The target is a FecR protein domain-containing protein from Bacillales.

Target sequence: MAKLSKSGAFHFTTSGTKALFVVPKGVDGTIAISNNSNKAFVLLLNGAITISVKPYTIARIGTLSGGFSTRVAIRTRGAVNGAFIFQQT

Starting binder sequence: SAIRREFERLRRTEELRDFEVESEEPLLRRAGGSRYAIWFLYRPLEPGSSRVEQVFLIFALDLDVPDDAAPSAVYRVSADDGAEPDDVRVLED

Predicted structure:
Amino acid sequence: MAKLSKSGAFHFTTSGTKALFVVPKGVDGTIAISNNSNKAFVLLLNGAITISVKPYTIARIGTLSGGFSTRVAIRTRGAVNGAFIFQQT
Amino acid sequence: SAIRREFERLRRTEELRDFEVESEEPLLRRAGGSRYAIWFLYRPLEPGSSRVEQVFLIFALDLDVPDDAAPSAVYRVSADDGAEPDDVRVLED
């Protein structure tokens, strides 16, 4: 069976919380979020865990026990660009 | 506790056994109907380097389960070019 994977680019021009994707409950995997812009943004997991993503860096999150679904979003202040990749392990 | 046991098990894995822990006691937080325990780990990026790789292990439980329950989720967080300890937060209620 093929494992779940998902990827995309994002180009947001307004401030606010922008949903990117959801990792289903029971699925372990890796998430990479790149910031390809000159502004930081905040990565949110389930609206609770925040990770600052500096300009031109990549944040990586691995799920080692995925007993929650994980809603992945970013909070932006103005225009940001980037990409995400999720790969089930 | 189940969380402490799982943390100690993960520390012995090949991926993490070269990491040192910043504190043996976890940072505890509550947010969004969940409880979190967070350990901060680090190791040199290369032998002899002053630059370090940092990893955050985040253990999550629902608020309504016993304190000694197994974690519902475990996250491993890292960033390129060395994430700072204050780059990862759990919002409090």

Every structure and binding outcome here is computed rather than measured.

How do the binder swaps S72->Y, R76->Y, V77->R and V90->M rate together: helpful, harmful or neutral? Very harmful, by prediction, so the starting design remains the running best. The variant cannot be placed reliably on the target. Originally, S72 and R76 in binder strand 4 form backbone hydrogen bonds with target G67 and G62, while V90 only grazes target A48 and I49. V77 rests against target I51 and I61, where a charged arginine probably fits poorly, though no swap is tested alone.

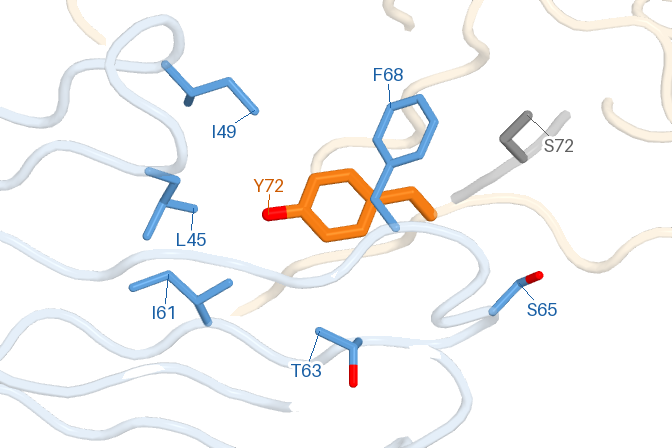
S72->Y is overlaid on the earlier pose near target I61, T63 and F68, with the old side chain gray, the new one orange and target residues blue. Throughout, dashed lines are the polar contacts of just the one model drawn; only those that persist from model to model count as bonds in the text.

How would S34->Q, A60->Y, A79->L and D87->S change the interaction with the target? They are predicted to weaken it. Binder L79 gains contact with target A59 and Y60 still meets target F68, but Q34 makes no lasting contact. In its loop, S87 keeps the backbone bond to target S52 yet cannot replace the aspartate's salt bridge to target K54. Binder D62 and S72 also lose F68, so the cost may be spread over several places.

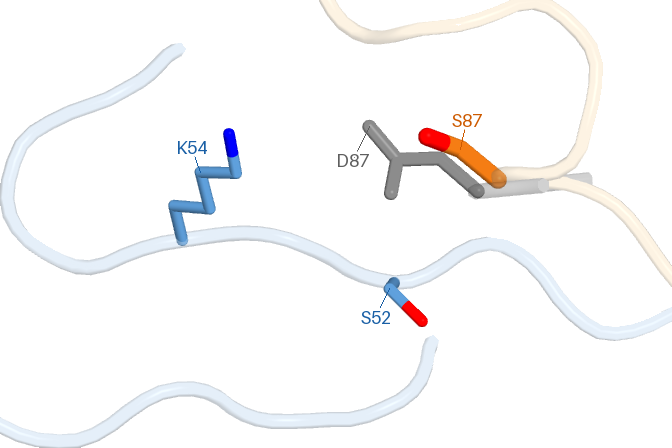
D87->S is shown beside target S52 and K54.

Would the L57->K variant hurt the binder's grip on the target? Yes, predicted binding is far weaker, with no dependable docking. L57, in binder strand 3, has no regular contact with the target, so the contacts do not explain this. A charge replacing leucine may disturb the binder's own fold.

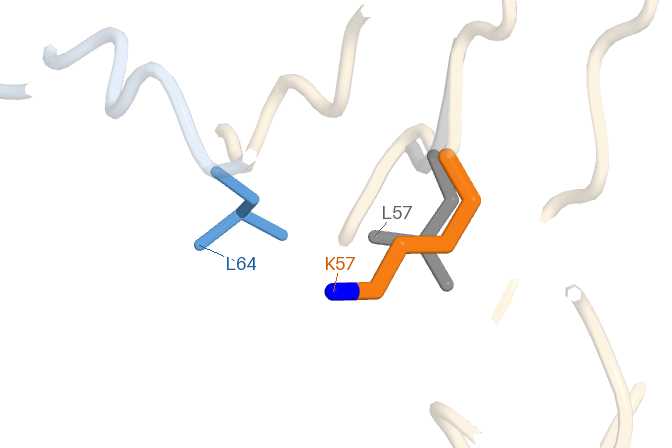
L57->K is overlaid on the earlier pose near target L64.

Do S34->D, V74->F, R76->E and V90->F help, hurt or make no difference? They hurt badly in the prediction, and the complex becomes uncertain. Binder S34 and V90 have only marginal contacts, but V74 and R76 pair backbones with target L64 and G62, and both lean against L64. A bulky ring and a reversed charge could upset that stretch, although this step cannot separate the four swaps.

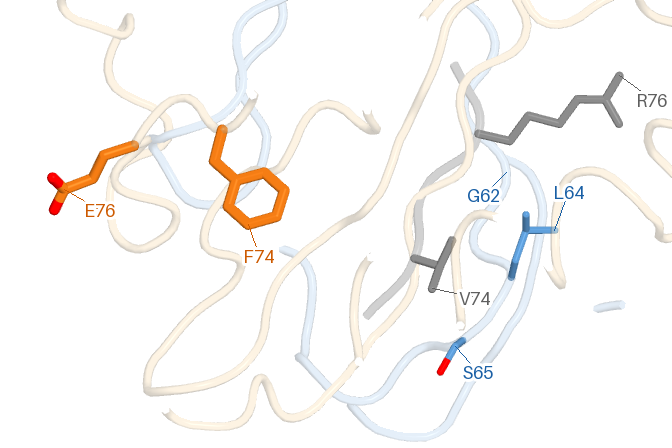
V74->F and R76->E are overlaid on the earlier pose beside target G62, L64 and S65.

How would I58->G affect the interaction? It is expected to weaken it greatly, leaving no trustworthy bound arrangement. I58 reaches from binder strand 3 to target I49. Glycine removes that hydrophobic contact and makes a strand more flexible, and either effect could account for the loss.

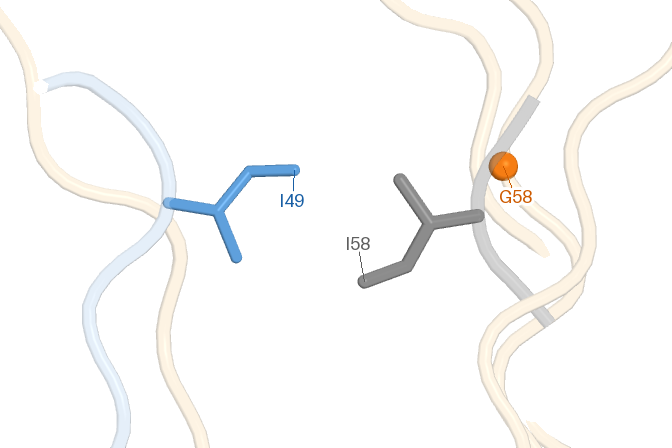
I58->G is overlaid on the earlier pose next to target I49.

Would L61->A, D62->P, Y75->F and L91->D loosen the binder's hold? No, predicted binding holds about steady, and the running best is unchanged. Binder positions 61 and 62 meet target F68 much as before. F75, in strand 4, loses the tyrosine's contact and hydrogen bond with target T70 but still nestles among target L45, I49, I61 and T63, suggesting that the ring matters more than the hydroxyl. D91 keeps the backbone bond to target A48 while losing target T50, and binder V90 gains contact with I49.

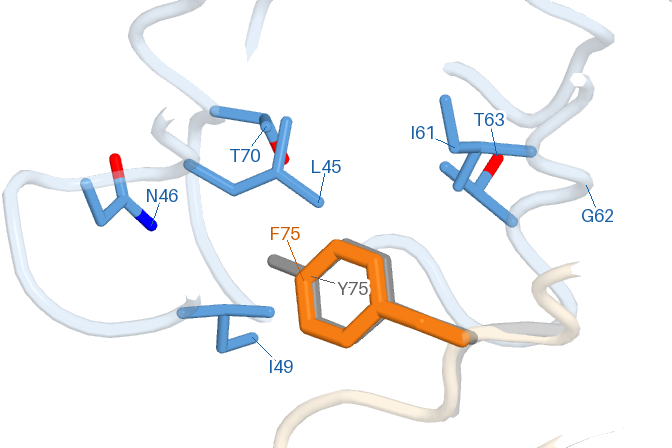
Y75->F is shown among target L45, I49, I61, T63 and T70.

Is Y75->N helpful, harmful or neutral? It is predicted to be very harmful, and the binder no longer docks convincingly. Asparagine can form hydrogen bonds, but it is short and polar. It probably cannot cover the largely hydrophobic patch around target L45, I49 and I61 as an aromatic ring does.

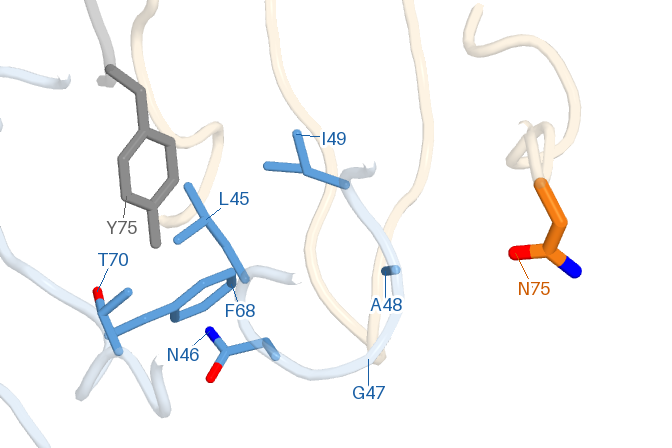
Y75->N is overlaid on the earlier pose near target L45, I49, F68 and T70.

What would A60->V do to the interaction? It would weaken it sharply, according to a prediction that yields no reliable placement. A60, in binder strand 3, sets a single methyl group against target F68. Valine is also hydrophobic, but it branches close to the backbone, and that shape may fit poorly here.

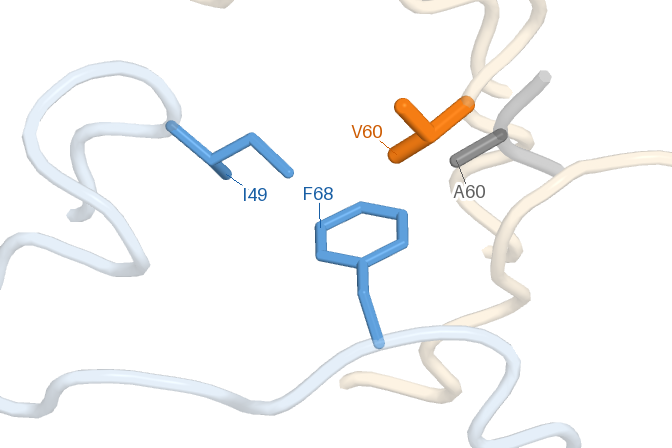
A60->V is shown with target I49 and F68.

Would A60->K hurt the binder's grip? Yes, modelled binding is much weaker. The lysine still touches target F68, but binder D62 loses that ring and binder D80 loses its backbone bond to target I58. A long, charged side chain may shift how the binder sits. Touching F68 from this position is evidently not enough.

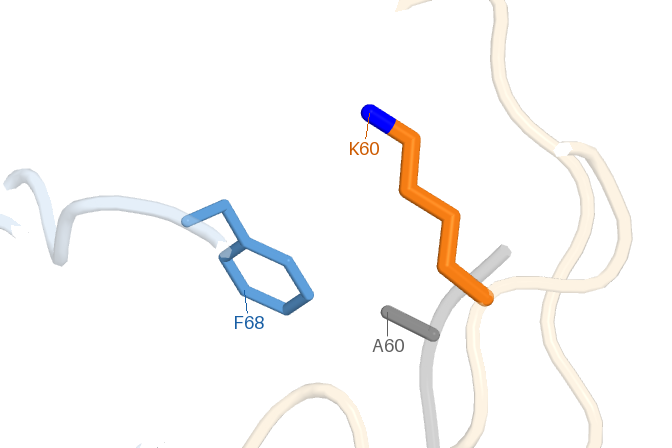
A60->K is shown beside target F68, with the old binder overlaid on the new pose.

How does A73->P rate: better, worse or neutral? Far worse, by prediction, with the binder's position left in doubt. A73 lies against target F68, between binder S72 and V74, which both bond to the target's backbone. Proline lacks an amide hydrogen and restricts the chain's shape, so it probably distorts this part of strand 4.

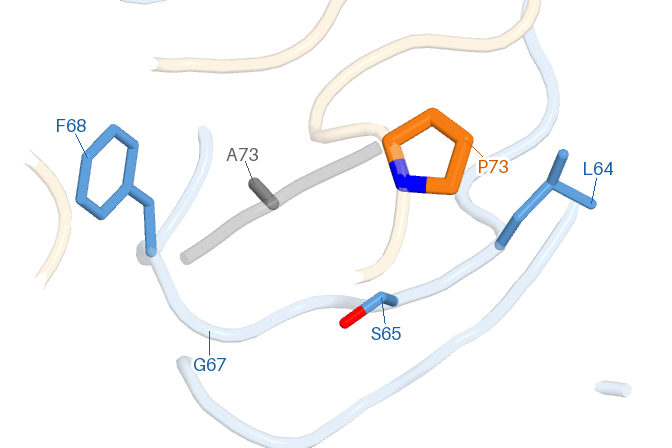
A73->P is overlaid on the earlier pose near target L64, S65, G67 and F68.

How would A31->M, L57->I, A60->G and P71->I change the interaction? They are expected to weaken it severely, and no credible complex emerges. Binder A31 and P71 only brush target A48 and S65, respectively, and L57 has no lasting contact. Glycine at 60 removes the methyl that meets target F68, a plausible cause but one that this step does not isolate.

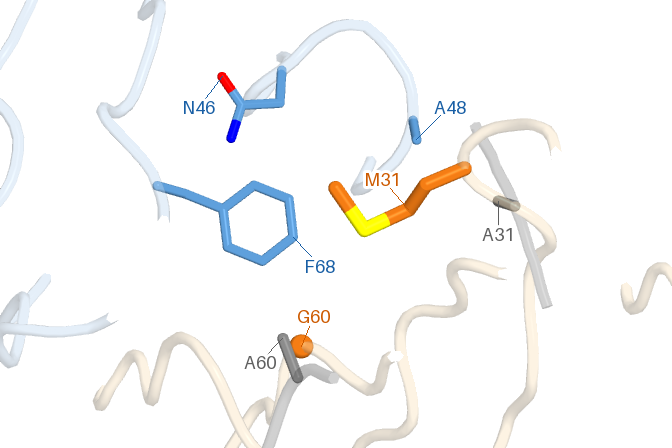
A31->M and A60->G are shown with target N46, A48 and F68.

Would S72->I, D80->P, V88->L and L91->E weaken the binder's hold? Yes, predicted binding drops a long way. Binder I72 and L88 keep their predecessors' contacts, and E91 adds a salt bridge to target R75. However, P80 trades the loop's backbone bond to target I58 and salt bridge to target R60 for a contact with target T57, and binder D62 loses target F68. Whichever swap is responsible, the new charge pair does not make up for it.

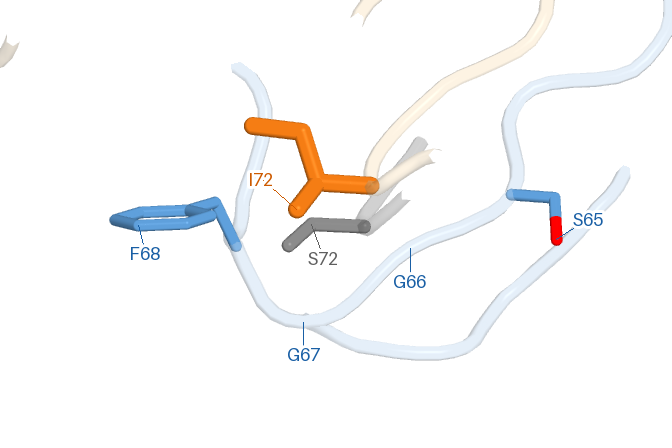
S72->I is shown beside target S65, G66, G67 and F68.

Does L91->V help, hurt or leave things as they are? It is about neutral in the prediction and is not kept. This binder loop residue retains its backbone bond to target A48, and its side chain now leans on A48 instead of target T50. Binder D80 loses its bond to target I58 at no clear cost. Position 91 seems to rely mainly on its backbone, which also fits the earlier tolerance of aspartate.

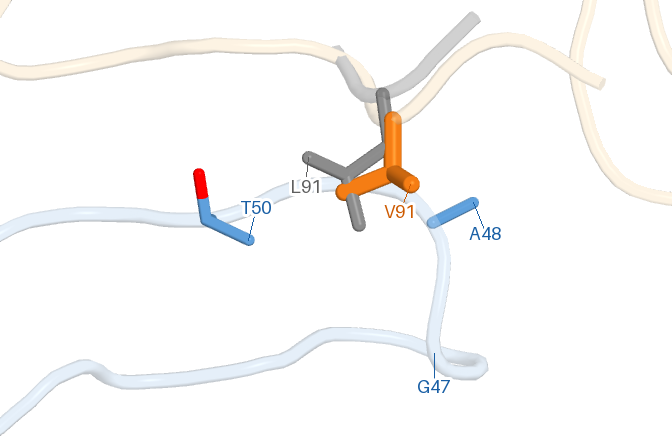
L91->V is shown with target G47, A48 and T50.

How would S34->Y change the interaction? It is predicted to strengthen it, and this variant becomes the running best. The serine in binder strand 2 scarcely reaches target F68, whereas tyrosine lies against it. Contact between the two aromatic side chains plausibly explains the gain, which comes even though binder D62 loses F68 and binder D80 loses its bond to target I58.

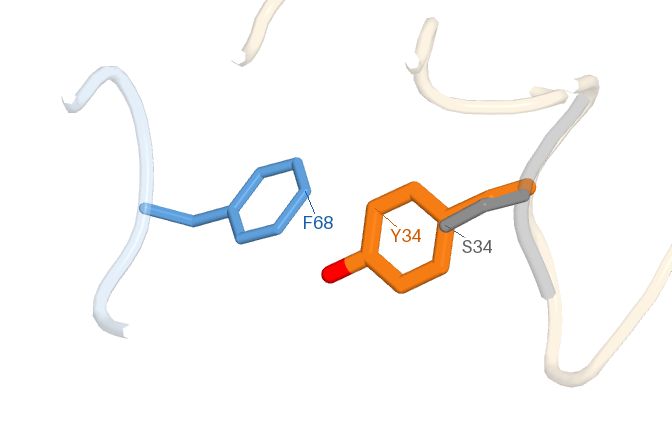
S34->Y is shown next to target F68.

Would Y75->M hurt the grip of this new running best? Yes, computed binding is far weaker, and the docking becomes unreliable. Methionine is hydrophobic, but its thin, flexible chain probably cannot fill the space among target L45, I49, I61 and T63. Alongside the asparagine and phenylalanine results, this points to a need for a broad, flat ring at binder position 75.

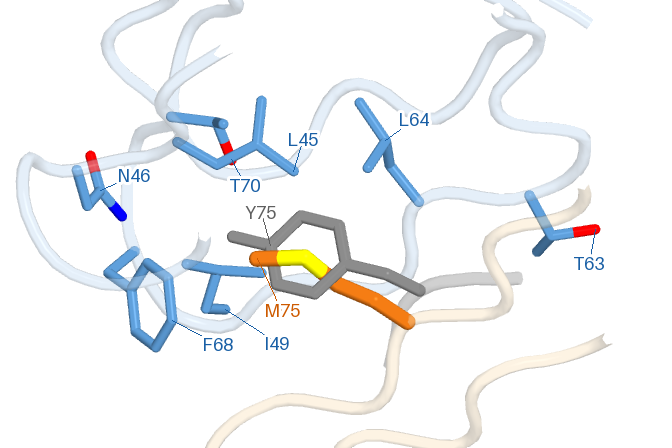
Y75->M is shown among target L45, I49, T63 and T70.

Is V90->A a help, a hindrance or neutral? A large hindrance, the prediction says. V90, in binder strand 5, only skims target A48 and I49, and alanine loses even that. The damage spreads along the chain: binder V88 loses target I51, and binder D87 loses both its backbone bond to target S52 and its salt bridge to target K54. The valine may hold strand 5 in position for its neighbors.

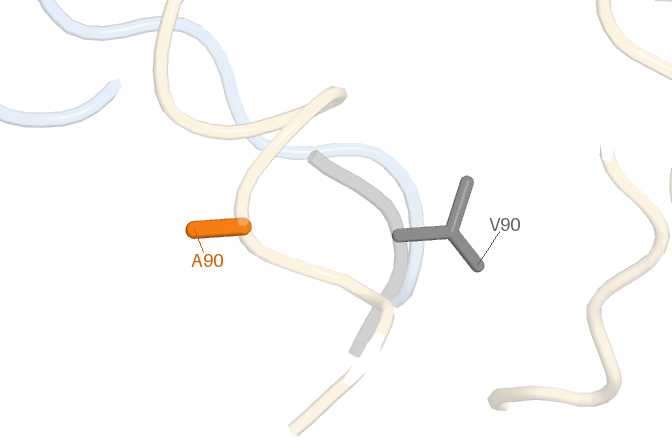
V90->A is shown with the old binder overlaid on the new pose and no target residue close enough to draw.

What would R89->N do to the interaction? It is expected to strengthen it, and N89 joins Y34 in the running best. The asparagine, in binder strand 5, keeps the backbone pairing with target T50 and adds a second hydrogen bond to that residue. Binder V90 settles against target A48, while binder Y36 loses A48 and binder L10 loses target L64. Closer seating of strand 5 is a possible reason for the gain.

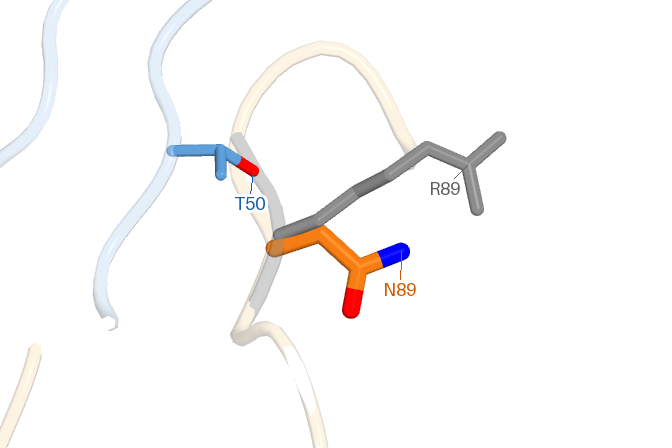
R89->N is shown beside target T50.

Would S72->L, D80->P, V88->L and N89->R loosen the binder's hold? Yes, predicted binding is much weaker, though the contacts explain little. Binder L72 retains target G67 and F68, L88 still meets target I51, and position 80 has little contact before or after. Target A48 passes from binder V90 to L91. R89 keeps both bonds to target T50, so the second bond is not unique to asparagine. Both variants combining D80->P, V88->L and a bulkier residue at 72 fare badly, without singling out one swap.

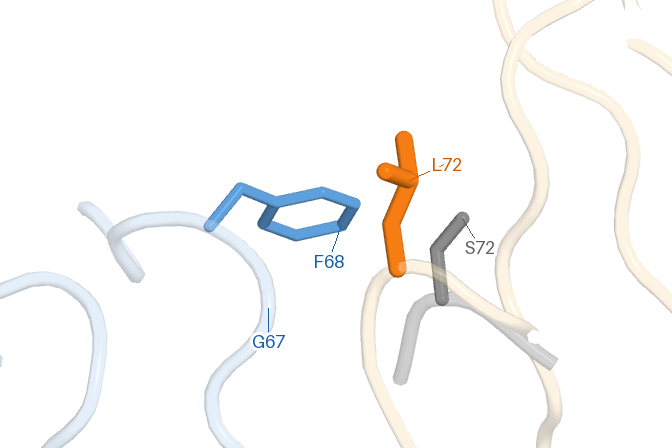
S72->L is shown with target G67 and F68.

How do Y34->S, I58->V, A83->L and E84->K rate: helpful, harmful or neutral? Helpful, by prediction, and all four enter the running best. Binder S34 now reaches target F68 despite its size, and V58 preserves the hydrophobic contact with target I49. L83 and K84, in a binder loop, make no lasting target contact. Elsewhere, binder Y36 regains target A48, D62 regains F68, and S72 adds a backbone bond to target G66, while V74 loses one to target S65. No single swap can take the credit, but tyrosine at 34 appears dispensable in this setting.

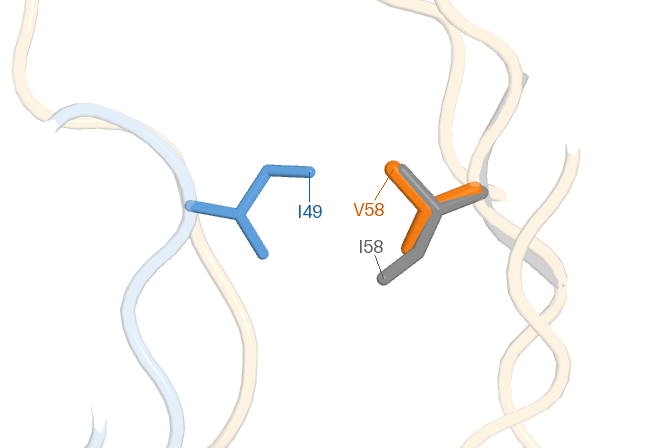
I58->V is shown next to target I49.

Which design is best overall? It is the one just reached, with a confidently modelled interface and far better predicted binding than the start. It carries I58->V, A83->L, E84->K and R89->N, with position 34 back to serine.

Final binder sequence: SAIRREFERLRRTEELRDFEVESEEPLLRRAGGSRYAIWFLYRPLEPGSSRVEQVFLVFALDLDVPDDAAPSAVYRVSADDGLKPDDVNVLED

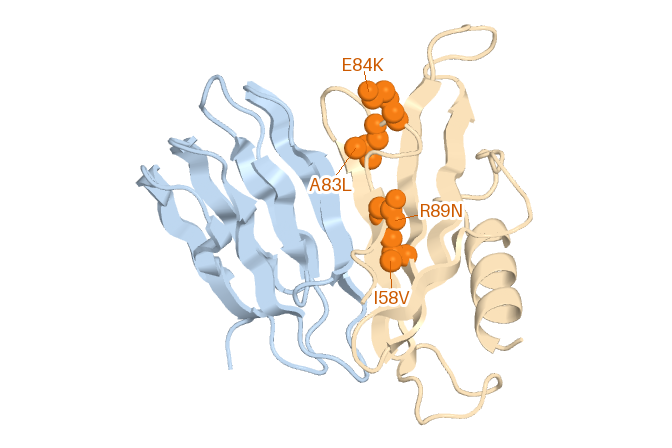
The whole final complex is shown with the target pale blue, the binder pale orange and the side chains that differ from the start as orange spheres.

What does this target want from a binder? The predictions favor backbone pairing along two stretches. Binder S72, V74, R76, S78 and D80 follow the target from F68 back to I58, while binder D87, N89 and L91 pair with target S52, T50 and A48. Between them, the models favor an aromatic ring at binder 75 for the patch formed by target L45, I49, I61 and T63. Branched hydrophobic residues at binder 58, 77, 88 and 90 cover target I49, I51 and I61.

Around target F68, the predictions favor alanine at binder 60 and 73, with serine or tyrosine workable at 34. Asparagine is preferred to arginine at 89, and position 91 is comparatively forgiving. In the final model, binder D80 and D81 form salt bridges with target R60 and K54, though neither bridge is tested alone.

The predictions argue against losing the ring at binder 75, placing proline at 73, putting valine or lysine at 60, or shrinking 58 to glycine or 90 to alanine. They also disfavor lysine at 57, a reminder that a residue with no steady target contact can still matter greatly.